# Nanobody mutations at the surface of a TusA-related sulfurtransferase

The target was a bacterial TusA-related sulfurtransferase: MTEILDERGLSCPQPVLDTLKTLPSVQGGKLSVLVDTEAARENVARAAESKGWQLASVDEKDGDYTLHLVKKS

The starting nanobody, numbered sequentially along its chain, was: EVQLVESGGGVVQPGRSLRLSCAASGFTLSDYGNHWVRQAPGKGLEWIGNILRGGHTNYNPSLKSLVTISRDDSTNTLYLQMNSLRAEDTAIYYCARGEPRRASMEGFHYWGKGTLVTVSS

Co-folded model of the target and the binder:
């Protein structure tokens, strides 16, 4: 099971803050973050990259974004 | 005291539908992530899906078309609707409390006793 962090419905900056808080404790080097704004999609990805993670892909469904993050080795 | 109590299990014929309930006490379901997990005989735990704080659901891709998870906040009850049941769906079904917005099996600290579903002719 890939870990999921669901930040839909939250206002800036909460999705970024929660992502940064969660990344150190993720087991297995993969995290999927759900957001519902383009701003959160961009800002969460940028924040994760600043912490040694990369955006592997983004799925979009009905205005929601799922950011698939992987930890850089 | 945090408690989760599953009900609605039993023997059911293949092709039928079944709705399981999970009554929660000692906490408010909508403040947490709530999960359904099953264990078939001789197998490990299989995560079915969840409903997280905010009402958003996520499902195991292999089961997504067969199950629906919902929550009734007025009765503090979690539901699992299962359709088109097969013999391979025979299992003990558990509800579990997880983190409000994070789905990770390591975070499931409170579990019910489970309810047995047997799919048999």

All structures and effects on binding were predicted by computation, and none was measured.

## The CDR3 and CDR2 loops

The first mutant combined Ser104Phe and Glu106Ile in CDR3, and its predicted affinity was far lower than that of the starting design, which remained the reference. Ser104 had hydrogen-bonded to target Glu3, while Glu106 lay near that same acid and against target Gln27. The mutant could not be placed reliably on the target. Any relief of charge repulsion was apparently outweighed by the cost of making these polar positions hydrophobic.

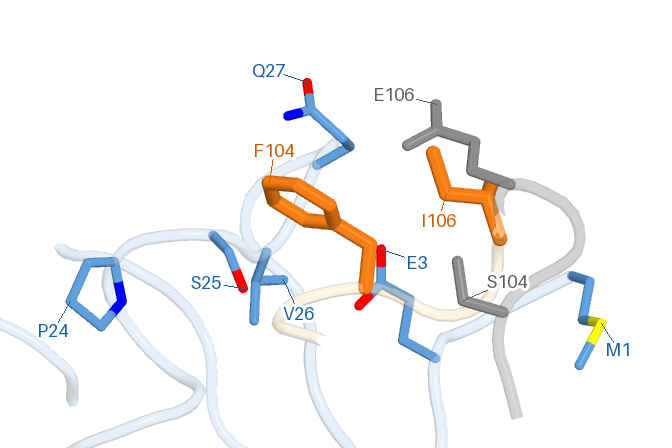
Ser104Phe and Glu106Ile overlaid on the reference pose, with old side chains in gray, new ones in orange and target residues, including Glu3 and Gln27, in blue. Each close-up shows one of several predicted models, with close polar atoms joined by dashes; the description keeps to bonds found in a majority of the models.

With Gly54Arg in CDR2, predicted affinity rose. Glycine had made no steady contact, whereas arginine formed salt bridges with target Asp36 and Asp64 and lay against target Arg8 despite their like charges. Neighboring Arg53 gained a salt bridge with target Asp6, although binder Leu52 lost its contact there. Pairing with these acids probably explained the gain, and the mutant became the reference.

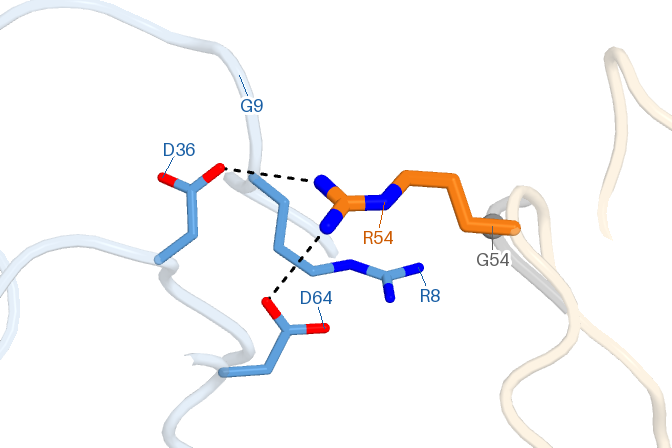
Gly54Arg near target Arg8, Asp36 and Asp64, with the old binder overlaid on the new pose.

Glu106Met with Phe108Tyr, both in CDR3, was predicted to be strongly deleterious. In the reference, Glu106 sat near target Glu3 and Phe108 touched target Met1, but the mutant had no dependable binding mode. Removing the apparent repulsion at 106 had again coincided with a large loss, though each time a second mutation obscured the cause.

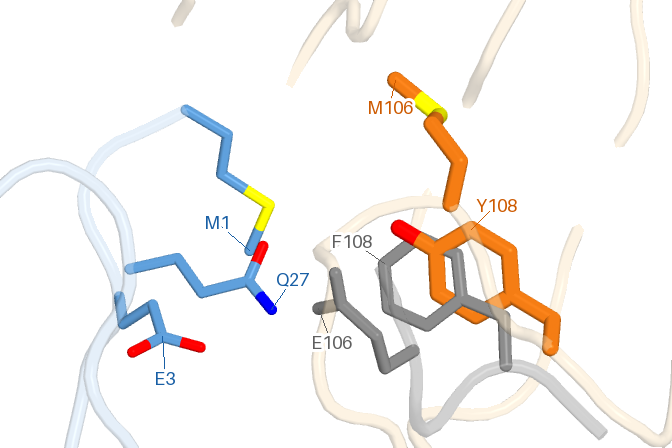
Glu106Met and Phe108Tyr overlaid on the reference pose beside target Met1, Glu3 and Gln27.

Arg53Tyr in CDR2 lowered predicted affinity. Tyrosine hydrogen-bonded to the backbone of target Arg8 but could not replace the salt bridge to target Asp6, and binder Arg54 lost its own salt bridges too. The adjacent arginines therefore seemed to support each other.

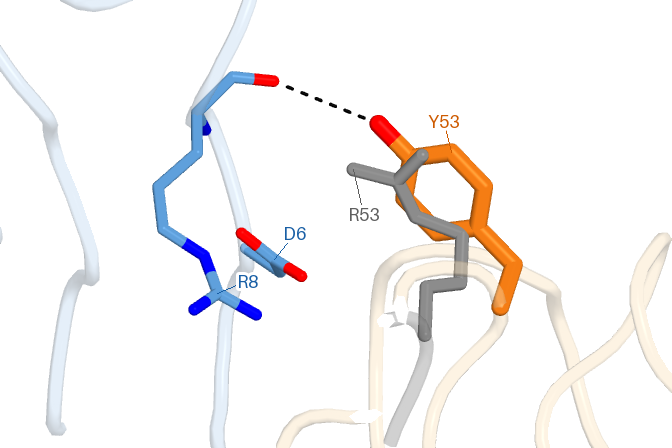
Arg53Tyr beside target Asp6 and Arg8.

When Arg53His and Arg54Tyr were made together, predicted affinity fell sharply. The arginines had paired with target Asp6, Asp36 and Asp64, and without them the model found no convincing complex. Tyrosine is neutral and histidine mostly so, which probably left these acids without partners.

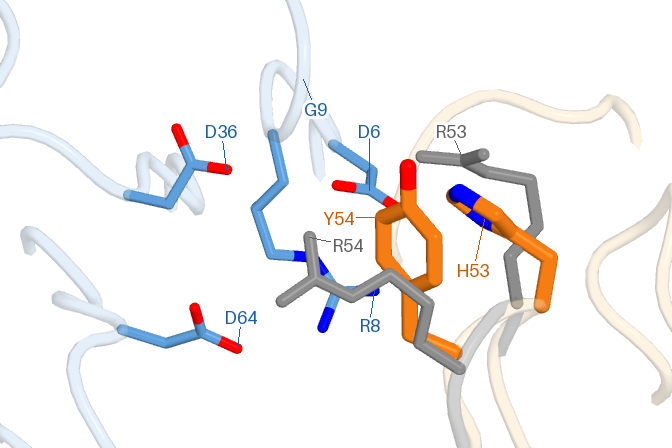
Arg53His and Arg54Tyr overlaid on the reference pose near target Asp6, Arg8, Asp36 and Asp64.

## The target strand from Ile4 to Asp6

Asn50Leu in CDR2 with Arg101Leu in CDR3 gave a much lower predicted affinity. Asn50 had only grazed target Ile4, but Arg101 had paired its backbone with that of target Asp6 and used its side chain to hydrogen-bond to the target backbone at Asp6 and Arg8. A leucine side chain cannot make such bonds. That was a plausible cause, although the mutant's placement was uncertain and neither mutation was tested alone.

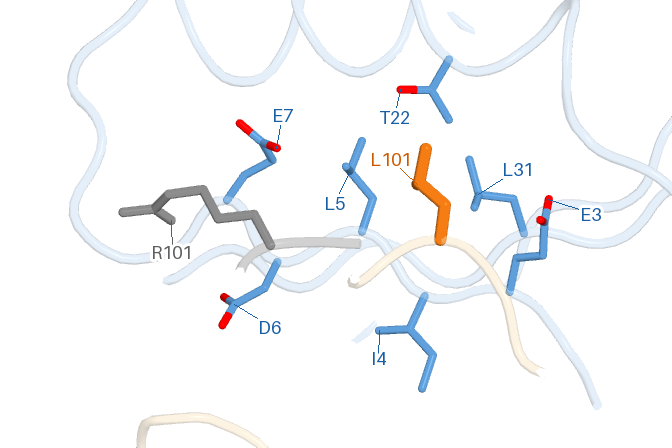
Arg101Leu overlaid on the reference pose near target Ile4, Leu5 and Asp6.

Asn58Phe in CDR2 with Phe108Leu in CDR3 was predicted to be beneficial. Asn58 had touched only Ile4 on the target, while the phenyl ring also reached Leu34 and Thr66. Leu108 gave up the contact with target Met1. Better coverage of a largely nonpolar patch of strand residues was the likelier explanation, though the effects were not separated. Both mutations passed into the new reference.

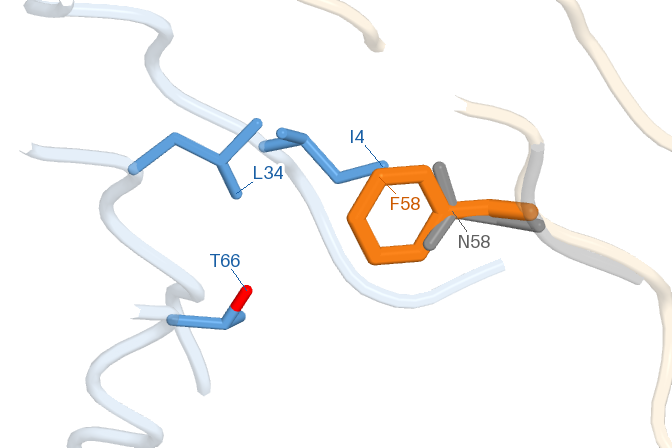
Asn58Phe beside target Ile4, Leu34 and Thr66.

Arg101Glu on its own caused a steep fall in predicted affinity. Arginine had bonded to the target backbone at Asp6 and Arg8 and rested against target Leu10; with glutamate, no reliable complex emerged. Glutamate cannot donate hydrogen bonds to backbone carbonyls, and nearby target acids may have repelled it.

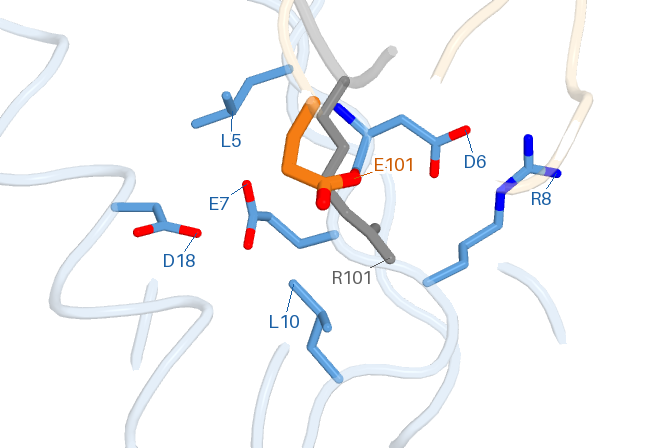
Arg101Glu near target Asp6, Glu7, Arg8 and Leu10.

Predicted affinity was far lower for the CDR2 pair Leu52Asp and Phe58Asp. Leu52 had lightly brushed the target around Asp6, and Phe58 had covered the nonpolar patch. The mutant's position could not be established, but burying carboxylates beside an acid and over hydrophobic side chains would be expected to be costly.

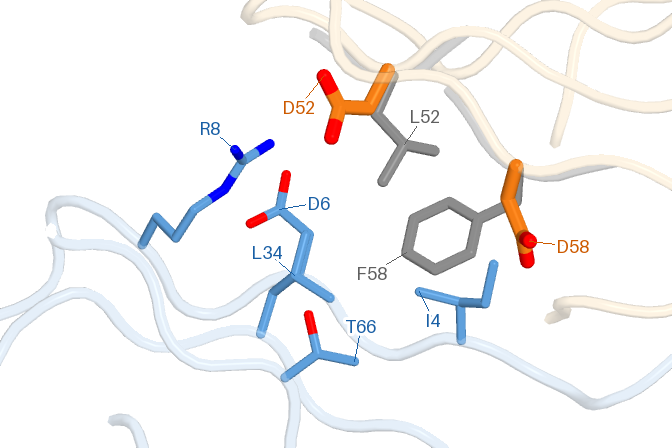
Leu52Asp and Phe58Asp overlaid on the reference pose near target Ile4, Asp6, Leu34 and Thr66.

## The surfaces around target Leu5 and Arg8

His56Thr in CDR2 with Arg102Tyr in CDR3 raised predicted affinity greatly. His56 had leaned on target Arg8 and Leu34, whereas threonine hydrogen-bonded to Arg8. Tyr102 traded arginine's salt bridge with target Glu3 for a hydrogen bond and lost the bond to target Ser25. It kept contact with target Thr22 and added packing against Glu3 and Leu5. A ring with a polar tip appeared to suit this mixed surface, but either mutation may have contributed, and both entered the reference.

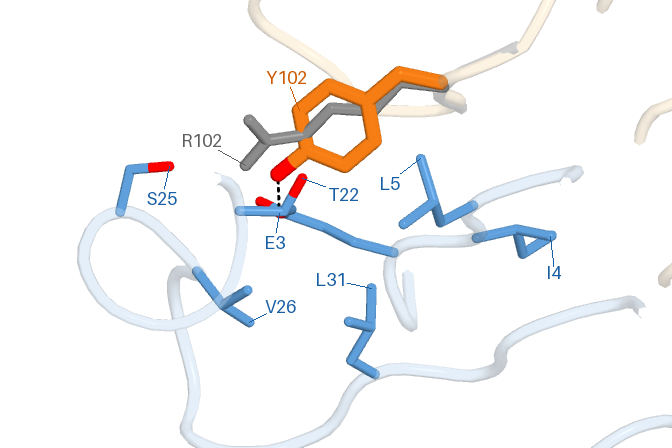
Arg102Tyr among target Glu3, Leu5, Thr22 and Ser25.

The CDR3 pair Tyr102Arg and Ala103Leu was predicted to be deleterious. Arginine recovered the salt bridge with target Glu3 but lost target Leu5. Leu103 kept the backbone hydrogen bond to target Ile4 without alanine's packing against it. The restored charge pair seemingly did not make up for the poorer fit.

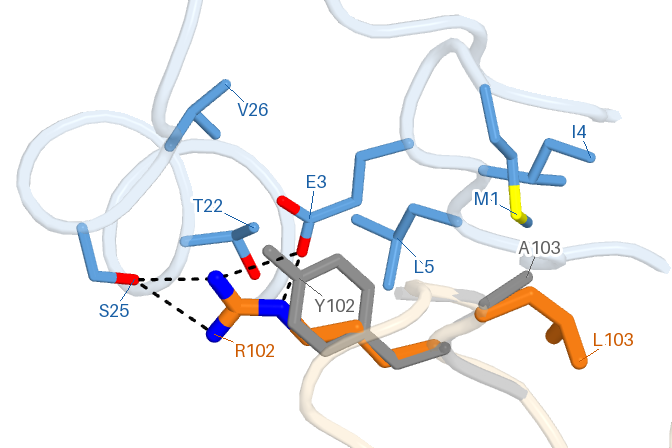
Tyr102Arg and Ala103Leu near target Glu3, Ile4, Leu5 and Thr22.

Combining Arg53Tyr with Arg101His left predicted affinity far below the reference. Both arginines had engaged target Asp6 and Arg8, from different loops, and the mutant had no trustworthy pose. This agreed with the earlier single mutations at each position.

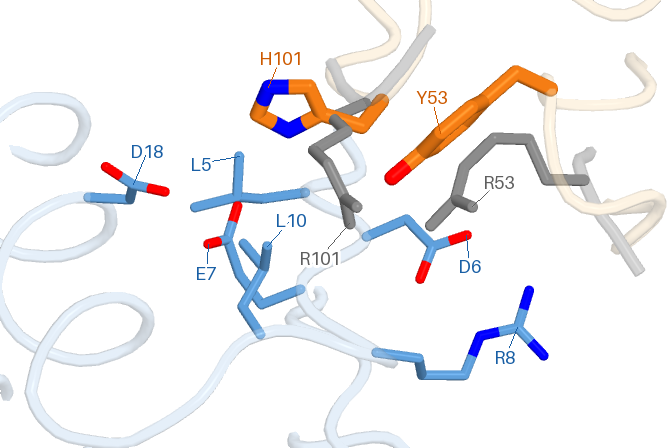
Arg53Tyr and Arg101His near target Asp6, Arg8 and Leu10.

For Phe58Tyr with Tyr102Lys, predicted affinity dropped heavily. Tyr58 gained a hydrogen bond to target Thr66 but lost target Leu34. Lys102 formed a salt bridge with target Glu3 and retained Leu5, yet no longer touched Thr22. The new polar bonds appeared to be a poor exchange for the lost packing.

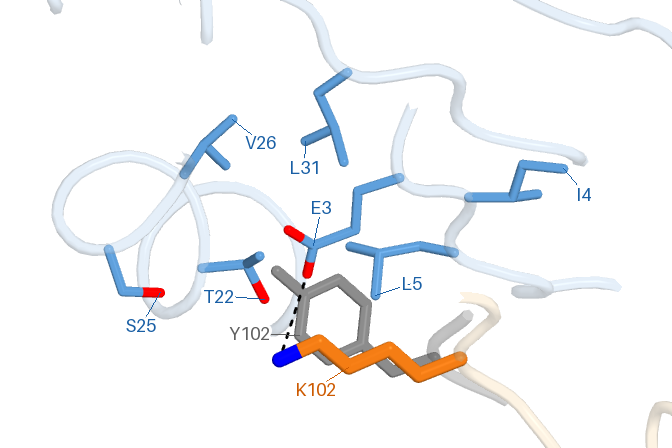
Tyr102Lys among target Glu3, Leu5 and Thr22.

Phe58Leu with Tyr102Trp was predicted to be highly deleterious. Leu58 reached only target Ile4, losing Leu34 and Thr66. Trp102 still hydrogen-bonded to target Glu3, though without packing against it, and touched target Leu5, Thr22 and Ser25. Reduced coverage at 58 may have mattered more, but a cost from the larger ring at 102 could not be excluded.

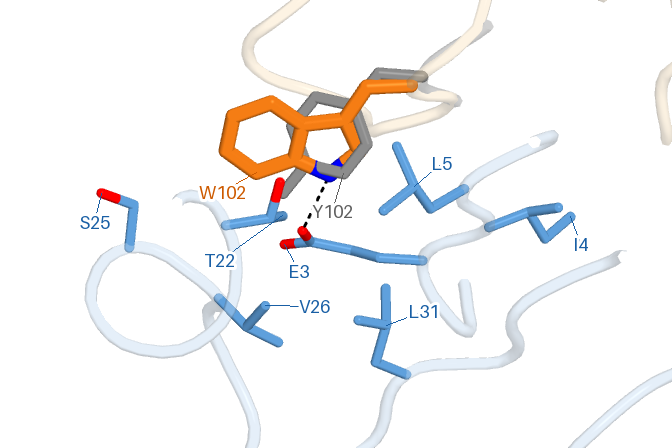
Tyr102Trp among target Glu3, Leu5, Thr22 and Ser25.

## Target Asp6, Asp36 and the N-terminus

The single mutation Arg53Ser made predicted affinity much lower. Arginine's salt bridge with target Asp6 and hydrogen bonds with target Arg8 disappeared, and serine made no lasting contact, probably because it was too short. Binder Leu52 regained contact with target Asp6, while binder Phe58 lost target Thr66.

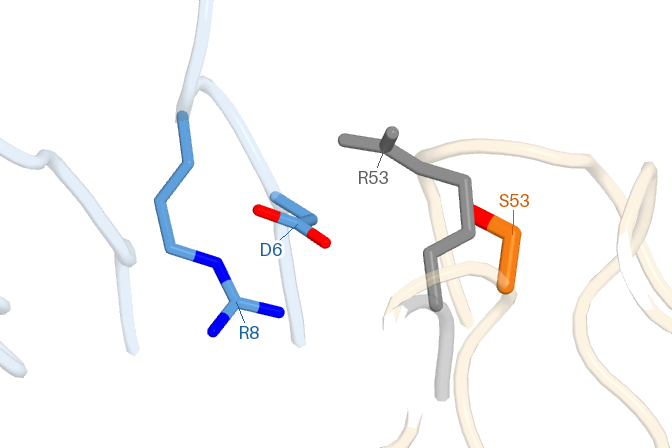
Arg53Ser beside target Asp6 and Arg8.

Predicted affinity also fell steeply with Arg53Lys and Ala103Val. Although still positive, Lys53 held neither Asp6 nor Arg8 of the target. Val103 kept its contacts with target Ile4 and added Met1, but neighboring Tyr102 lost target Leu5. Charge alone seemed insufficient at 53, and extra bulk at 103 may have added to the loss.

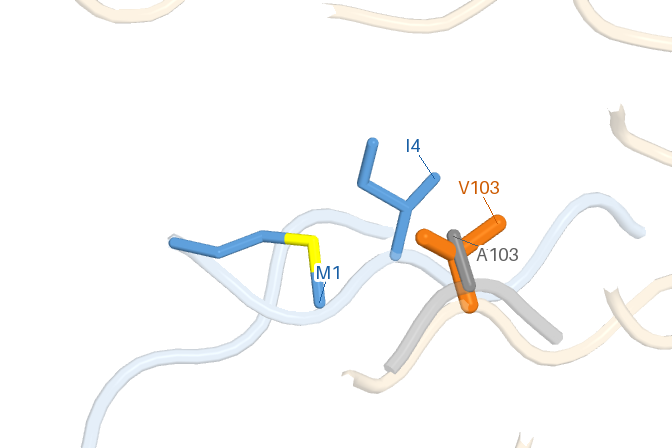
Ala103Val beside target Met1 and Ile4.

A mutant carrying His35Phe in CDR1 and Tyr102Thr had far lower predicted affinity. Phe35 settled against target Met1, which histidine had scarcely reached. Thr102, however, only skimmed target Ile4 and Leu5, giving up tyrosine's packing and its hydrogen bond to target Glu3. Vacating that site probably outweighed the added contact.

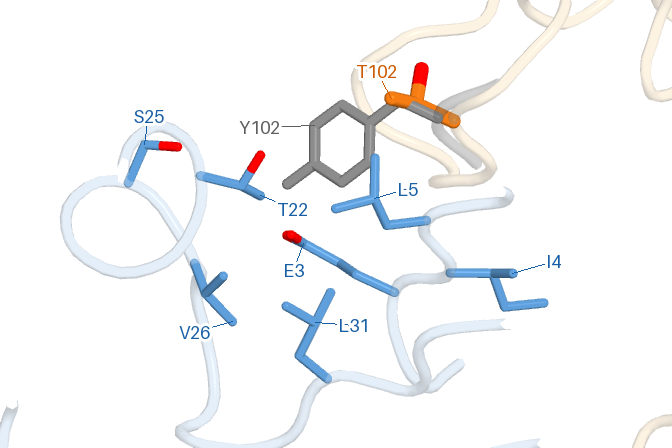
Tyr102Thr near target Glu3, Ile4, Leu5 and Thr22.

Arg54Gly with Phe58Ala was predicted to be severely deleterious. Glycine lost the salt bridge with target Asp36 and the contact with target Arg8, and alanine hardly reached target Ile4. Binder Thr56 gained a hydrogen bond to target Asp6, apparently too little to compensate.

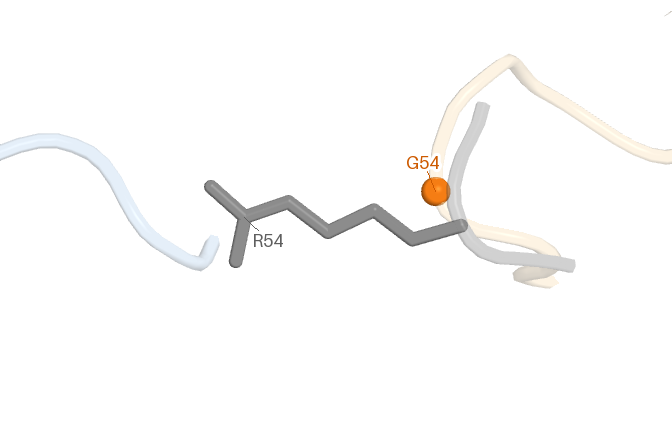
Arg54Gly with the old binder overlaid on the new pose and no target residue close enough to draw.

## The whole interface

The best design carried Gly54Arg, His56Thr, Asn58Phe, Arg102Tyr and Phe108Leu. Its interface was modelled with confidence, and its predicted affinity was far higher than that of the start.

Its sequence was: EVQLVESGGGVVQPGRSLRLSCAASGFTLSDYGNHWVRQAPGKGLEWIGNILRRGTTFYNPSLKSLVTISRDDSTNTLYLQMNSLRAEDTAIYYCARGEPRYASMEGLHYWGKGTLVTVSS

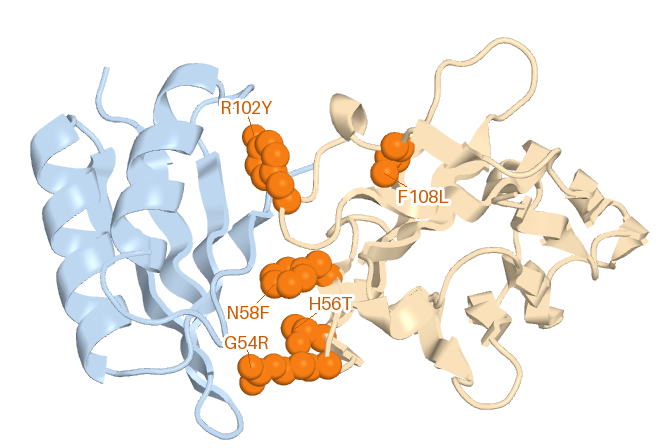
The final complex, with the target in pale blue, the binder in pale orange and side chains that differ from the start as orange spheres.

The predictions favored a binder whose CDR3 backbone paired with the target strand at Ile4 and Asp6. In that loop, they preferred Arg101 to donate hydrogen bonds to the target backbone, Tyr102 to cover target Leu5 and Thr22 while bonding to Glu3, and a small Ala103. In CDR2, they favored Arg53 and Arg54 facing target Asp6 and Asp36, Thr56 bonding to target Arg8, and Phe58 spanning target Ile4, Leu34 and Thr66. Single mutations supported the arginines at 53, 54 and 101, while the other preferences were inferred from paired changes.

The predictions argued against replacing those arginines, placing acids at binder positions 52, 58 or 101, shrinking the rings at 58 and 102, or making 104 and 106 hydrophobic. An extra salt bridge or hydrogen bond was not favored when it came at the expense of those rings' packing.